The target is a BlaI/MecI/CopY family transcriptional regulator from Anaerobutyricum. Its binding site is a largely helical surface with a hydrophobic center and charged margins.

Target sequence: MPRGKAKLTNSEREILETMWEYGESITATNLAKVSTSKTWKTSSVHLLINSLLNKDYIEVVGFEKTTKNYARKFQPVLPKTEFILTEILDAFNNSTGELFDSLIAMSSKEELISAKAKIEEKLK

Starting binder, a 79-residue minibinder: SRREIRRRIRELEEEMAELIAELGELVSELNRLEEKAAREGATEEERRRIAELRAIIFDLTIPLIAKFKEFMALEKALQ

Backbone model:
Amino acid sequence: MPRGKAKLTNSEREILETMWEYGESITATNLAKVSTSKTWKTSSVHLLINSLLNKDYIEVVGFEKTTKNYARKFQPVLPKTEFILTEILDAFNNSTGELFDSLIAMSSKEELISAKAKIEEKLK
Amino acid sequence: SRREIRRRIRELEEEMAELIAELGELVSELNRLEEKAAREGATEEERRRIAELRAIIFDLTIPLIAKFKEFMALEKALQ
């Protein structure tokens, strides 16, 4: 699992959102084409992609043949819901005590019964 | 509509980002005070602040979790 702890810029978050909406791996050129309401310039797409790669938020997963060369294909490392969950956990500095208190307080009886069974299994 | 769902999702993302940032600052302060308390004891003022931080963190975490649940439900509805 990539850690992805470096802070994202607004443009970087827009690119991730576009990739999640696209639903499959994408080249930088196609990313710029499908990004119709963006705050970043098309000329910056490769710099932004490299930044996201260096921060471990996206990965190269293949290549697409072009007329002259091959283009890298990218995808997010995490599904969007898992990414947001990591941001929530990071706010608690990966300490779950205070988070557990709140989850228990807002959970239904059915959710608590299910969680108890899962906790008992994990503690075996 | 799908357009309304996408608008609500973006609103939730912004609201969650704000809560996450605020919680991160509060939790960092709480951890620092608790580490000091364990090392050398807490003053009366520090004990009051620790209790206050725990209450605020609890009050902010509840809506954050509720928003995340709504977000997950809306994301699934778009699929």
């Amino acid at each position: 699992m990539p850690r992805g702890k470096a802070k994202l810029t607004n443009s970087e978050r827009e690119i991730l959102e576009t990739m999640w909406e696209y639903g499959e791996s994408i080249t930088a050129t196609n990313l710029a084409k499908v990004s119709t309401s963006k705050t970043w310039k098309t000329s910056s797409v490769h710099l932004l992609i490299n930044s996201l790669l260096n921060k471990d938020y996206i990965e190269v997963v293949g290549f697409e043949k072009t007329t002259k060369n091959y283009a890298r294909k990218f995808q997010p490392v995490l599904p969007k819901t898992e990414f947001i969950l990591t941001e929530i956990l990071d706010a608690f500095n990966n300490s779950t005590g205070e988070l557990f208190d709140s989850l228990i307080a807002m959970s239904s009886k059915e959710e608590l019964i299910s969680a108890k069974a899962k906790i008992e299994e994990k503690l075996k | 509509s799908r357009r309304e769902i996408r608008r609500r999702i973006r609103e939730l993302e912004e609201e969650m980002a704000e809560l996450i940032a605020e919680l991160g600052e509060l939790v960092s302060e709480l951890n620092r005070l608790e580490e000091k308390a364990a090392r050398e004891g807490a003053t009366e003022e520090e004990r009051r602040r620790i209790a206050e931080l725990r209450a605020i963190i609890f009050d902010l975490t509840i809506p954050l979790i509720a928003k995340f649940k709504e977000f997950m439900a809306l994301e699934k509805a778009l699929q």

Two binder helices cover the target's Ile84, Leu85, Ile88, Phe92, Leu99, Leu103 and Met106, with target Lys80 and Glu98 toward opposite ends of the interface. All structures and binding effects are computed predictions, and none was measured experimentally. Each mutant carries substitutions in the binder and is compared with the template, the best design up to that point.

## Mutant 1

Val27Asn is predicted to leave the binder about as potent as the template. On helix 1, valine rests against target Phe92. Asparagine keeps that contact and adds hydrogen bonds to target Ser95 and the Ala91 backbone, whose value may be offset by the cost of desolvating an amide. The template is unchanged.

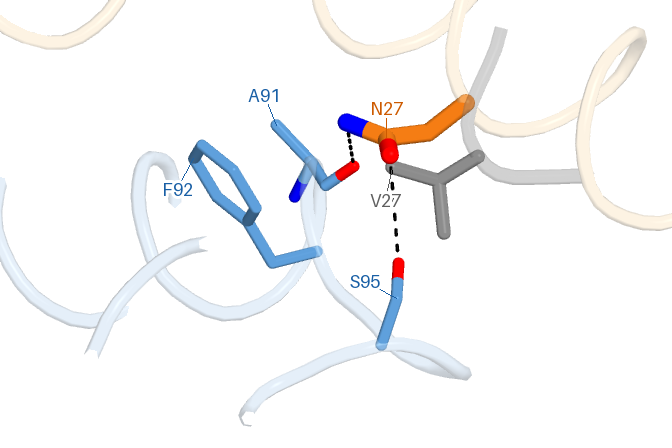
Val27Asn, with the old side chain in gray, the new one in orange, and target Ala91, Phe92 and Ser95 in blue. These views use one predicted model apiece and draw its polar contacts as dashes; the text follows the consensus of the predictions, so the two can differ.

## Mutant 2

When Glu13Asp is applied, modelled binding should persist essentially unchanged. Either acid at this helix 1 position forms a salt bridge with target Lys80 while lying near the like charge of target Glu17. The shorter chain preserves both attraction and repulsion, and Glu13 stays.

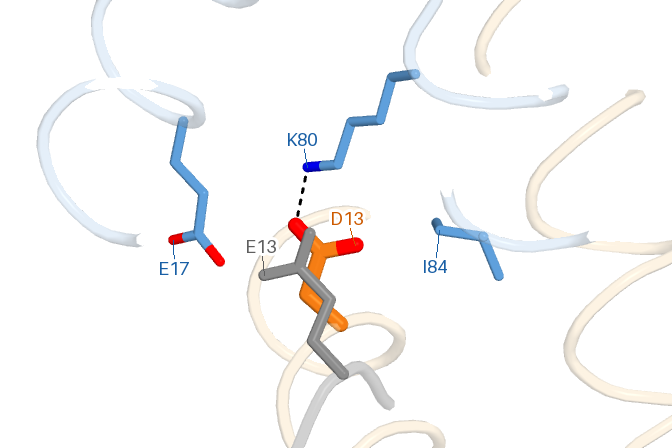
Glu13Asp beside target Glu17, Lys80 and Ile84.

## Mutant 3

For Glu34Arg, the direction of predicted binding is upward. The original glutamate on helix 1 places a negative charge close to target Glu98. Arginine replaces that repulsion with a salt bridge, which probably explains the gain. This mutant becomes the template.

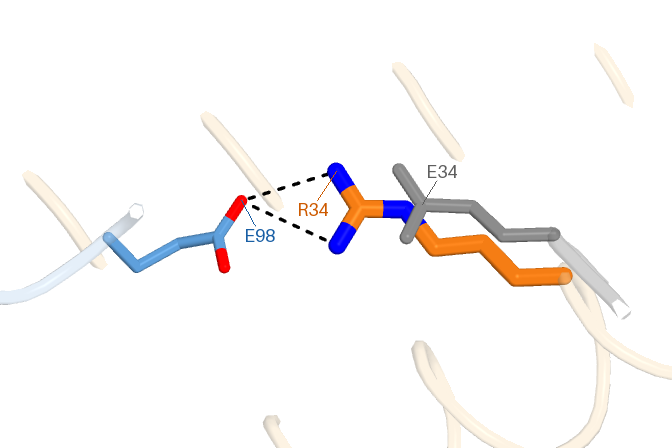
Glu34Arg and target Glu98.

## Mutant 4

The model suggests that Met16Phe/Ile65Met/Glu75Lys lowers affinity. Phe16 still meets target Ile84, and Met65 adds target Ile88 to its hydrophobic partners. On helix 2, Lys75 gives up the salt bridge to target Lys80 and only grazes target Thr81. The charge reversal is a plausible cause, though it is not tested alone. The set is discarded.

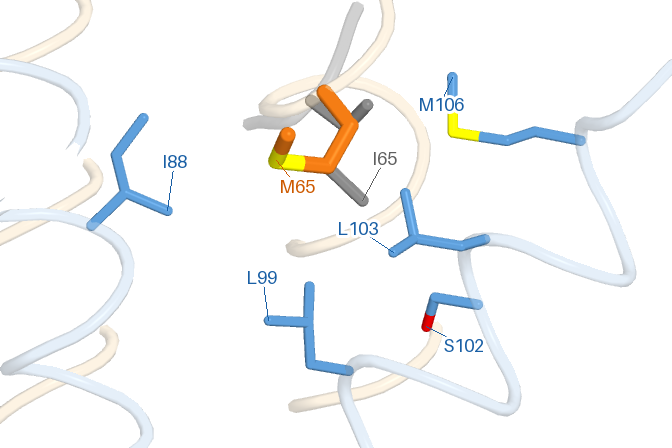
Ile65Met among target Ile88, Leu99, Leu103 and Met106.

## Mutant 5

Glu13Tyr/Met16Tyr/Thr61Tyr leaves the binder's predicted hold far looser. In the template, Glu13 pairs with target Lys80, Met16 covers target Ile84, and Thr61 fits against target Phe92 and Ser102. The mutant cannot be placed reliably, so its contacts are unknown, but the three large rings may crowd the interface. None is kept.

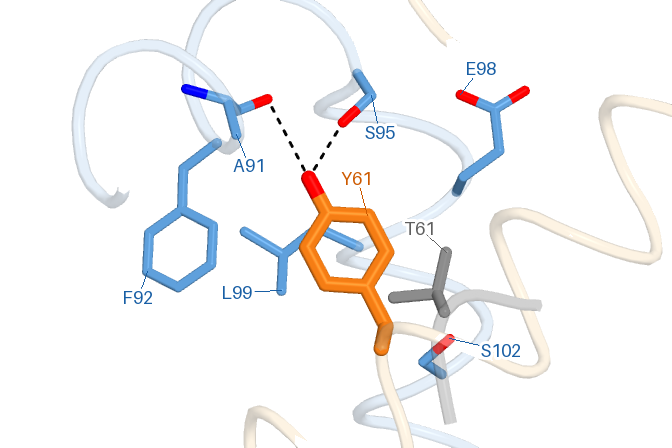
Thr61Tyr with target Phe92, Glu98, Leu99 and Ser102.

## Mutant 6

Phe58His may leave the binder equally potent, according to the computation. On helix 2, phenylalanine lies across target Asp101, Ser102 and Ala105. Histidine contacts only target Ser102 but hydrogen-bonds to it, apparently an even trade. The template retains Phe58.

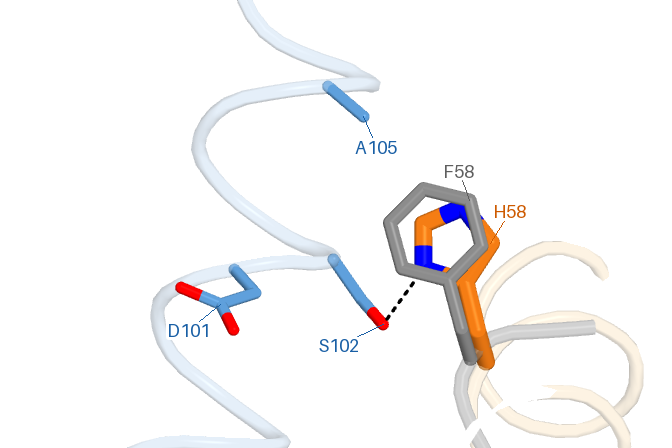
Phe58His beside target Asp101, Ser102 and Ala105.

## Mutant 7

With Glu13Asp/Thr61Phe/Phe71Leu, computed binding should weaken sharply. Phe61 reaches further, to target Leu99, Leu103 and Met106, yet Leu71 loses most of the ring's packing against target Lys80, Thr81 and Ile84. Binder Met16 also leaves target Ile84. Because Glu13Asp was neutral alone, suspicion falls on added bulk at 61, lost bulk at 71, or both. The template stands.

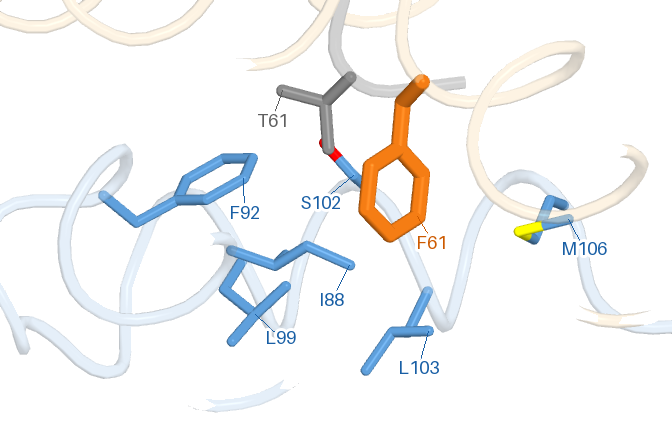
Thr61Phe among target Phe92, Leu99, Ser102, Leu103 and Met106.

## Mutant 8

Glu75Met moves predicted binding in neither direction. Near the end of helix 2, the salt bridge to target Lys80 gives way to packing against target Lys80 and Thr81. The ion pair thus seems replaceable by nonpolar contact, but Glu75 remains in the template.

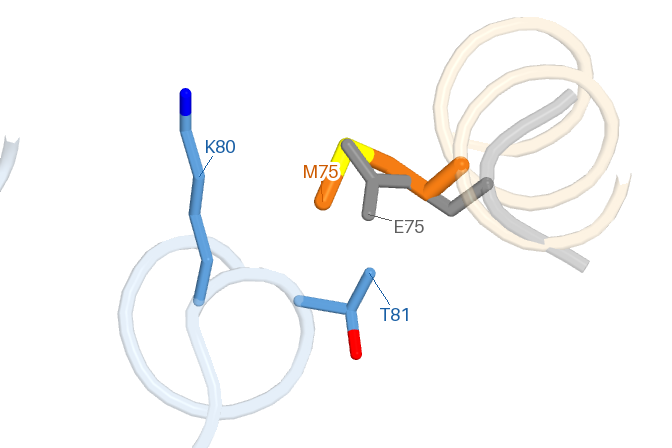
Glu75Met with target Lys80 and Thr81.

## Mutant 9

The model suggests that Ile62Val leaves affinity about where it was. Both branched side chains reach from helix 2 to target Met106, so the extra carbon of isoleucine appears to contribute little. The substitution is not carried forward.

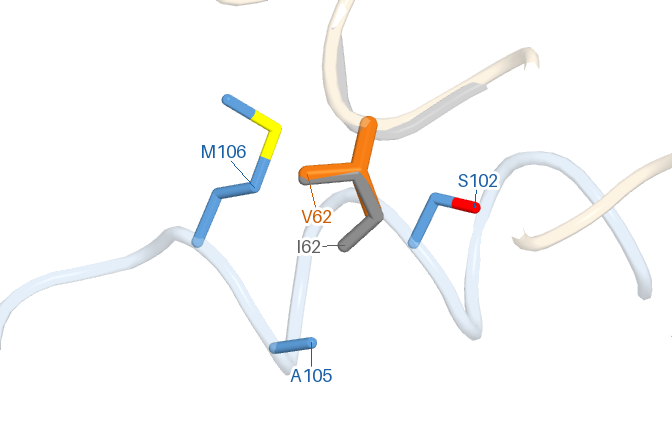
Ile62Val near target Ser102, Ala105 and Met106.

## Mutant 10

Arg54Glu/Ile57Asn/Leu64Ile greatly loosens the modelled hold. These helix 2 positions originally supply a salt bridge to target Glu98, packing against that same residue, and contact with target Ile88, respectively. No trustworthy arrangement emerges for the mutant. Repulsion at 54 and poorer packing at 57 or 64 are possible causes, and all three substitutions are dropped.

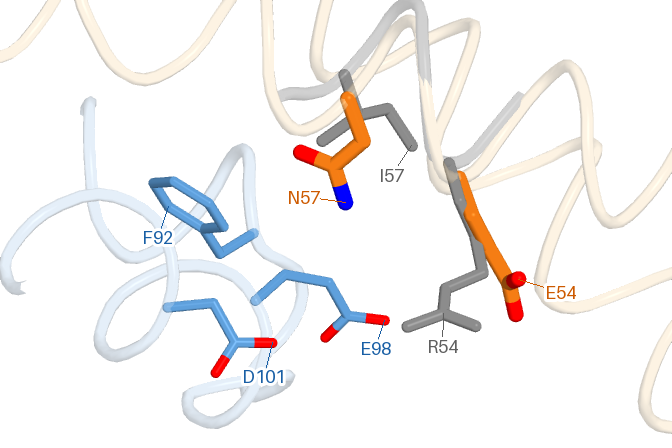
Arg54Glu and Ile57Asn with target Phe92, Glu98 and Asp101.

## Mutant 11

Leu64Glu is expected to render the binder less potent. Glutamate still touches target Ile88, but it brings a carboxylate into the hydrophobic center, where shedding water without a charged partner is probably costly. Leu64 stays.

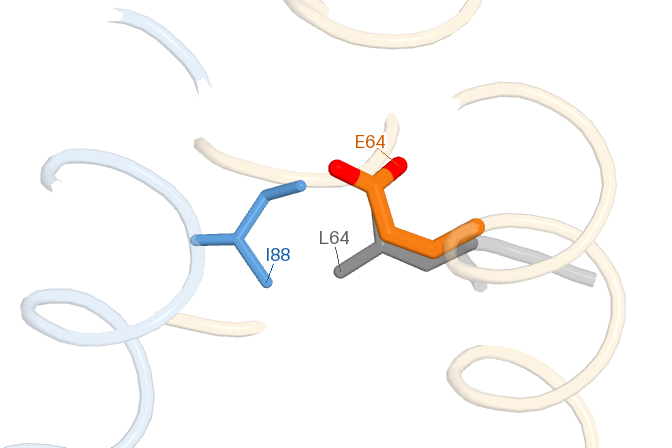
Leu64Glu and target Ile88.

## Mutant 12

When Gly24Ala/Val27Asn/Phe58His is applied, predicted binding strengthens. On helix 1, Ala24 settles against target Ala91, which glycine scarcely reached. Asn27 again hydrogen-bonds to target Ser95 and the Ala91 backbone, and His58 to target Ser102. The unchanged binder Asn31 now engages a target loop, bonding to the Asn93 backbone and contacting Asn94.

Val27Asn and Phe58His were each neutral alone, so the gain may come from the alanine or from the combination. All three enter the template.

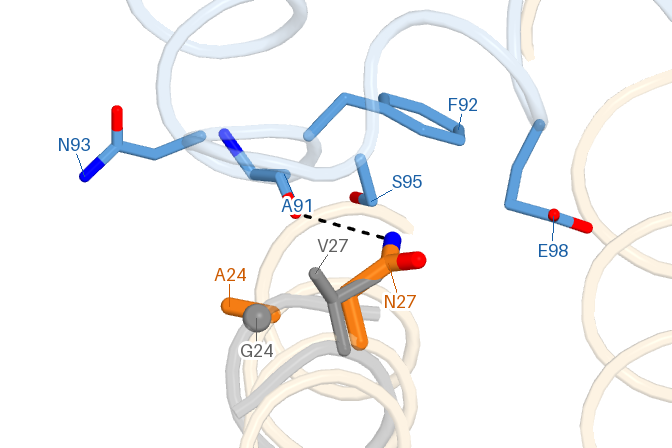
Gly24Ala and Val27Asn with target Ala91, Phe92, Asn93 and Ser95.

## Mutant 13

Leu23Val/Asn27Tyr/Leu64Tyr sends computed binding steeply downward. The substitutions shorten a partner of target Phe92, remove the hydrogen-bonding amide at 27, and enlarge the residue facing target Ile88. The modelled complex is too uncertain to show which matters, and the template is retained.

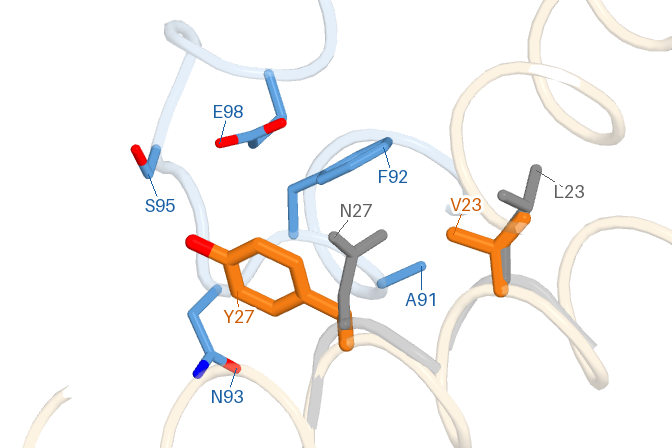
Leu23Val and Asn27Tyr with target Ala91, Phe92, Asn93 and Ser95.

## Mutant 14

The model suggests that Glu13Leu/Asn31Arg/Glu75Met leaves affinity much lower. Leu13 lies against target Lys80 and Ile84 but cannot form the salt bridge, and Arg31 loses the hydrogen bond to the target's Asn93 backbone. Glu75Met was tolerated in an earlier template, but here neither acid remains to pair with target Lys80. These polar losses may add up, and the mutant is set aside.

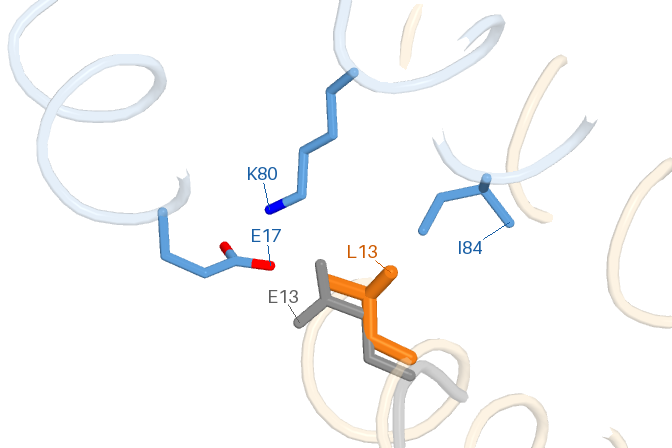
Glu13Leu beside target Glu17, Lys80 and Ile84.

## Mutant 15

Leu64Tyr makes the predicted hold far looser. Tyrosine maintains contact with target Ile88, but binder Phe68 loses its own contact there, and Asn27 no longer rests against target Ser95. The larger, more polar side chain seems to disturb the surrounding fit, which may also have affected mutant 13. Leucine is kept.

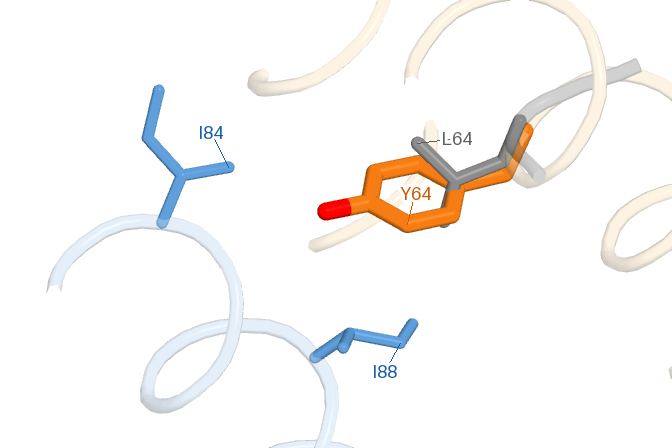
Leu64Tyr with target Ile84 and Ile88.

## Mutant 16

Leu23Val/Arg34Tyr/Phe68His is predicted to render the binder far less potent. Val23 still meets target Phe92, but Tyr34 forfeits the salt bridge to target Glu98. His68 gains a hydrogen bond to the target's Thr81 backbone while losing target Leu85, and Asn27 trades its hydrogen bonds for one to the target's Phe92 backbone. These effects cannot be separated, and none of the substitutions is adopted.

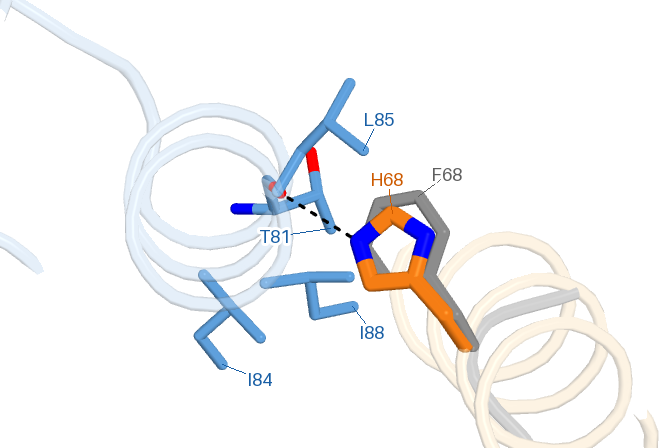
Phe68His among target Thr81, Ile84, Leu85 and Ile88.

## Mutant 17

With His58Met, modelled binding should stay about the same. Methionine exchanges the hydrogen bond to target Ser102 for packing against target Asp101 and Ala105. As in mutant 6, the position appears to accept either kind of interaction. His58 remains.

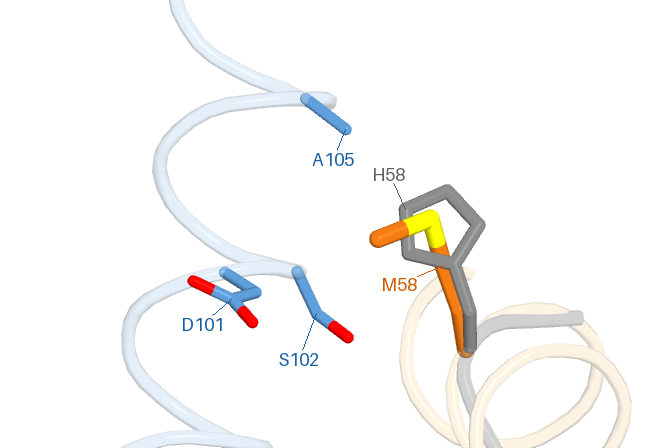
His58Met beside target Asp101, Ser102 and Ala105.

## Mutant 18

For Ile65Lys, predicted binding turns sharply downward. Lysine keeps the helix 2 contacts with target Leu103 and Met106 and adds a salt bridge to target Glu111, but binder Asn27, Asn31 and Thr61 each lose some packing. The ion pair probably cannot repay the cost of a charge beside this hydrophobic patch. Ile65 stays.

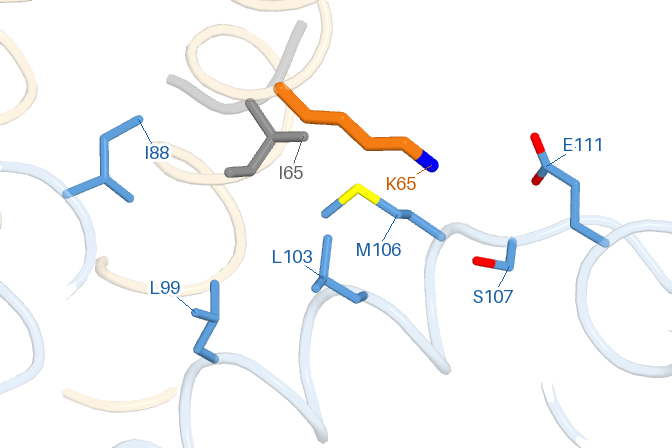
Ile65Lys with target Leu99, Leu103, Met106 and Glu111.

## Final design and target preferences

The best design is mutant 12, which carries Gly24Ala/Val27Asn/Glu34Arg/Phe58His and is predicted to bind far better than the starting binder.

Final sequence: SRREIRRRIRELEEEMAELIAELAELNSELNRLREKAAREGATEEERRRIAELRAIIHDLTIPLIAKFKEFMALEKALQ

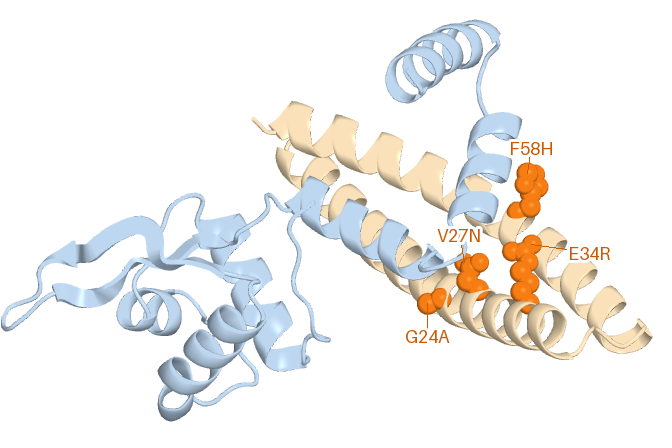
The final complex, with the target in pale blue, the binder in pale orange, and side chains that differ from the start as orange spheres.

The predictions favor a closely fitted hydrophobic center. The clearest cases are binder Leu64 against target Ile88, where glutamate and tyrosine are both unfavorable, and binder Ile65 against target Leu103 and Met106, where lysine is costly. Binder Met16, Leu23, Phe68, Phe71 and the small Thr61 also line this surface and seem worth preserving, although they were changed only in combinations.

At the margins, the predictions favor complementary charge: arginine at binder position 34, and probably 54, facing target Glu98, and an acid within reach of target Lys80. Around the target's Ala91 to Ser95 segment, they favor binder Ala24 together with the hydrogen-bonding Asn27 and Asn31, an arrangement that arose alongside His58. Binder positions 58, 62 and 75 tolerate the single substitutions tried. The changes to avoid are charge or excess bulk in the center and like charge opposite target Glu98.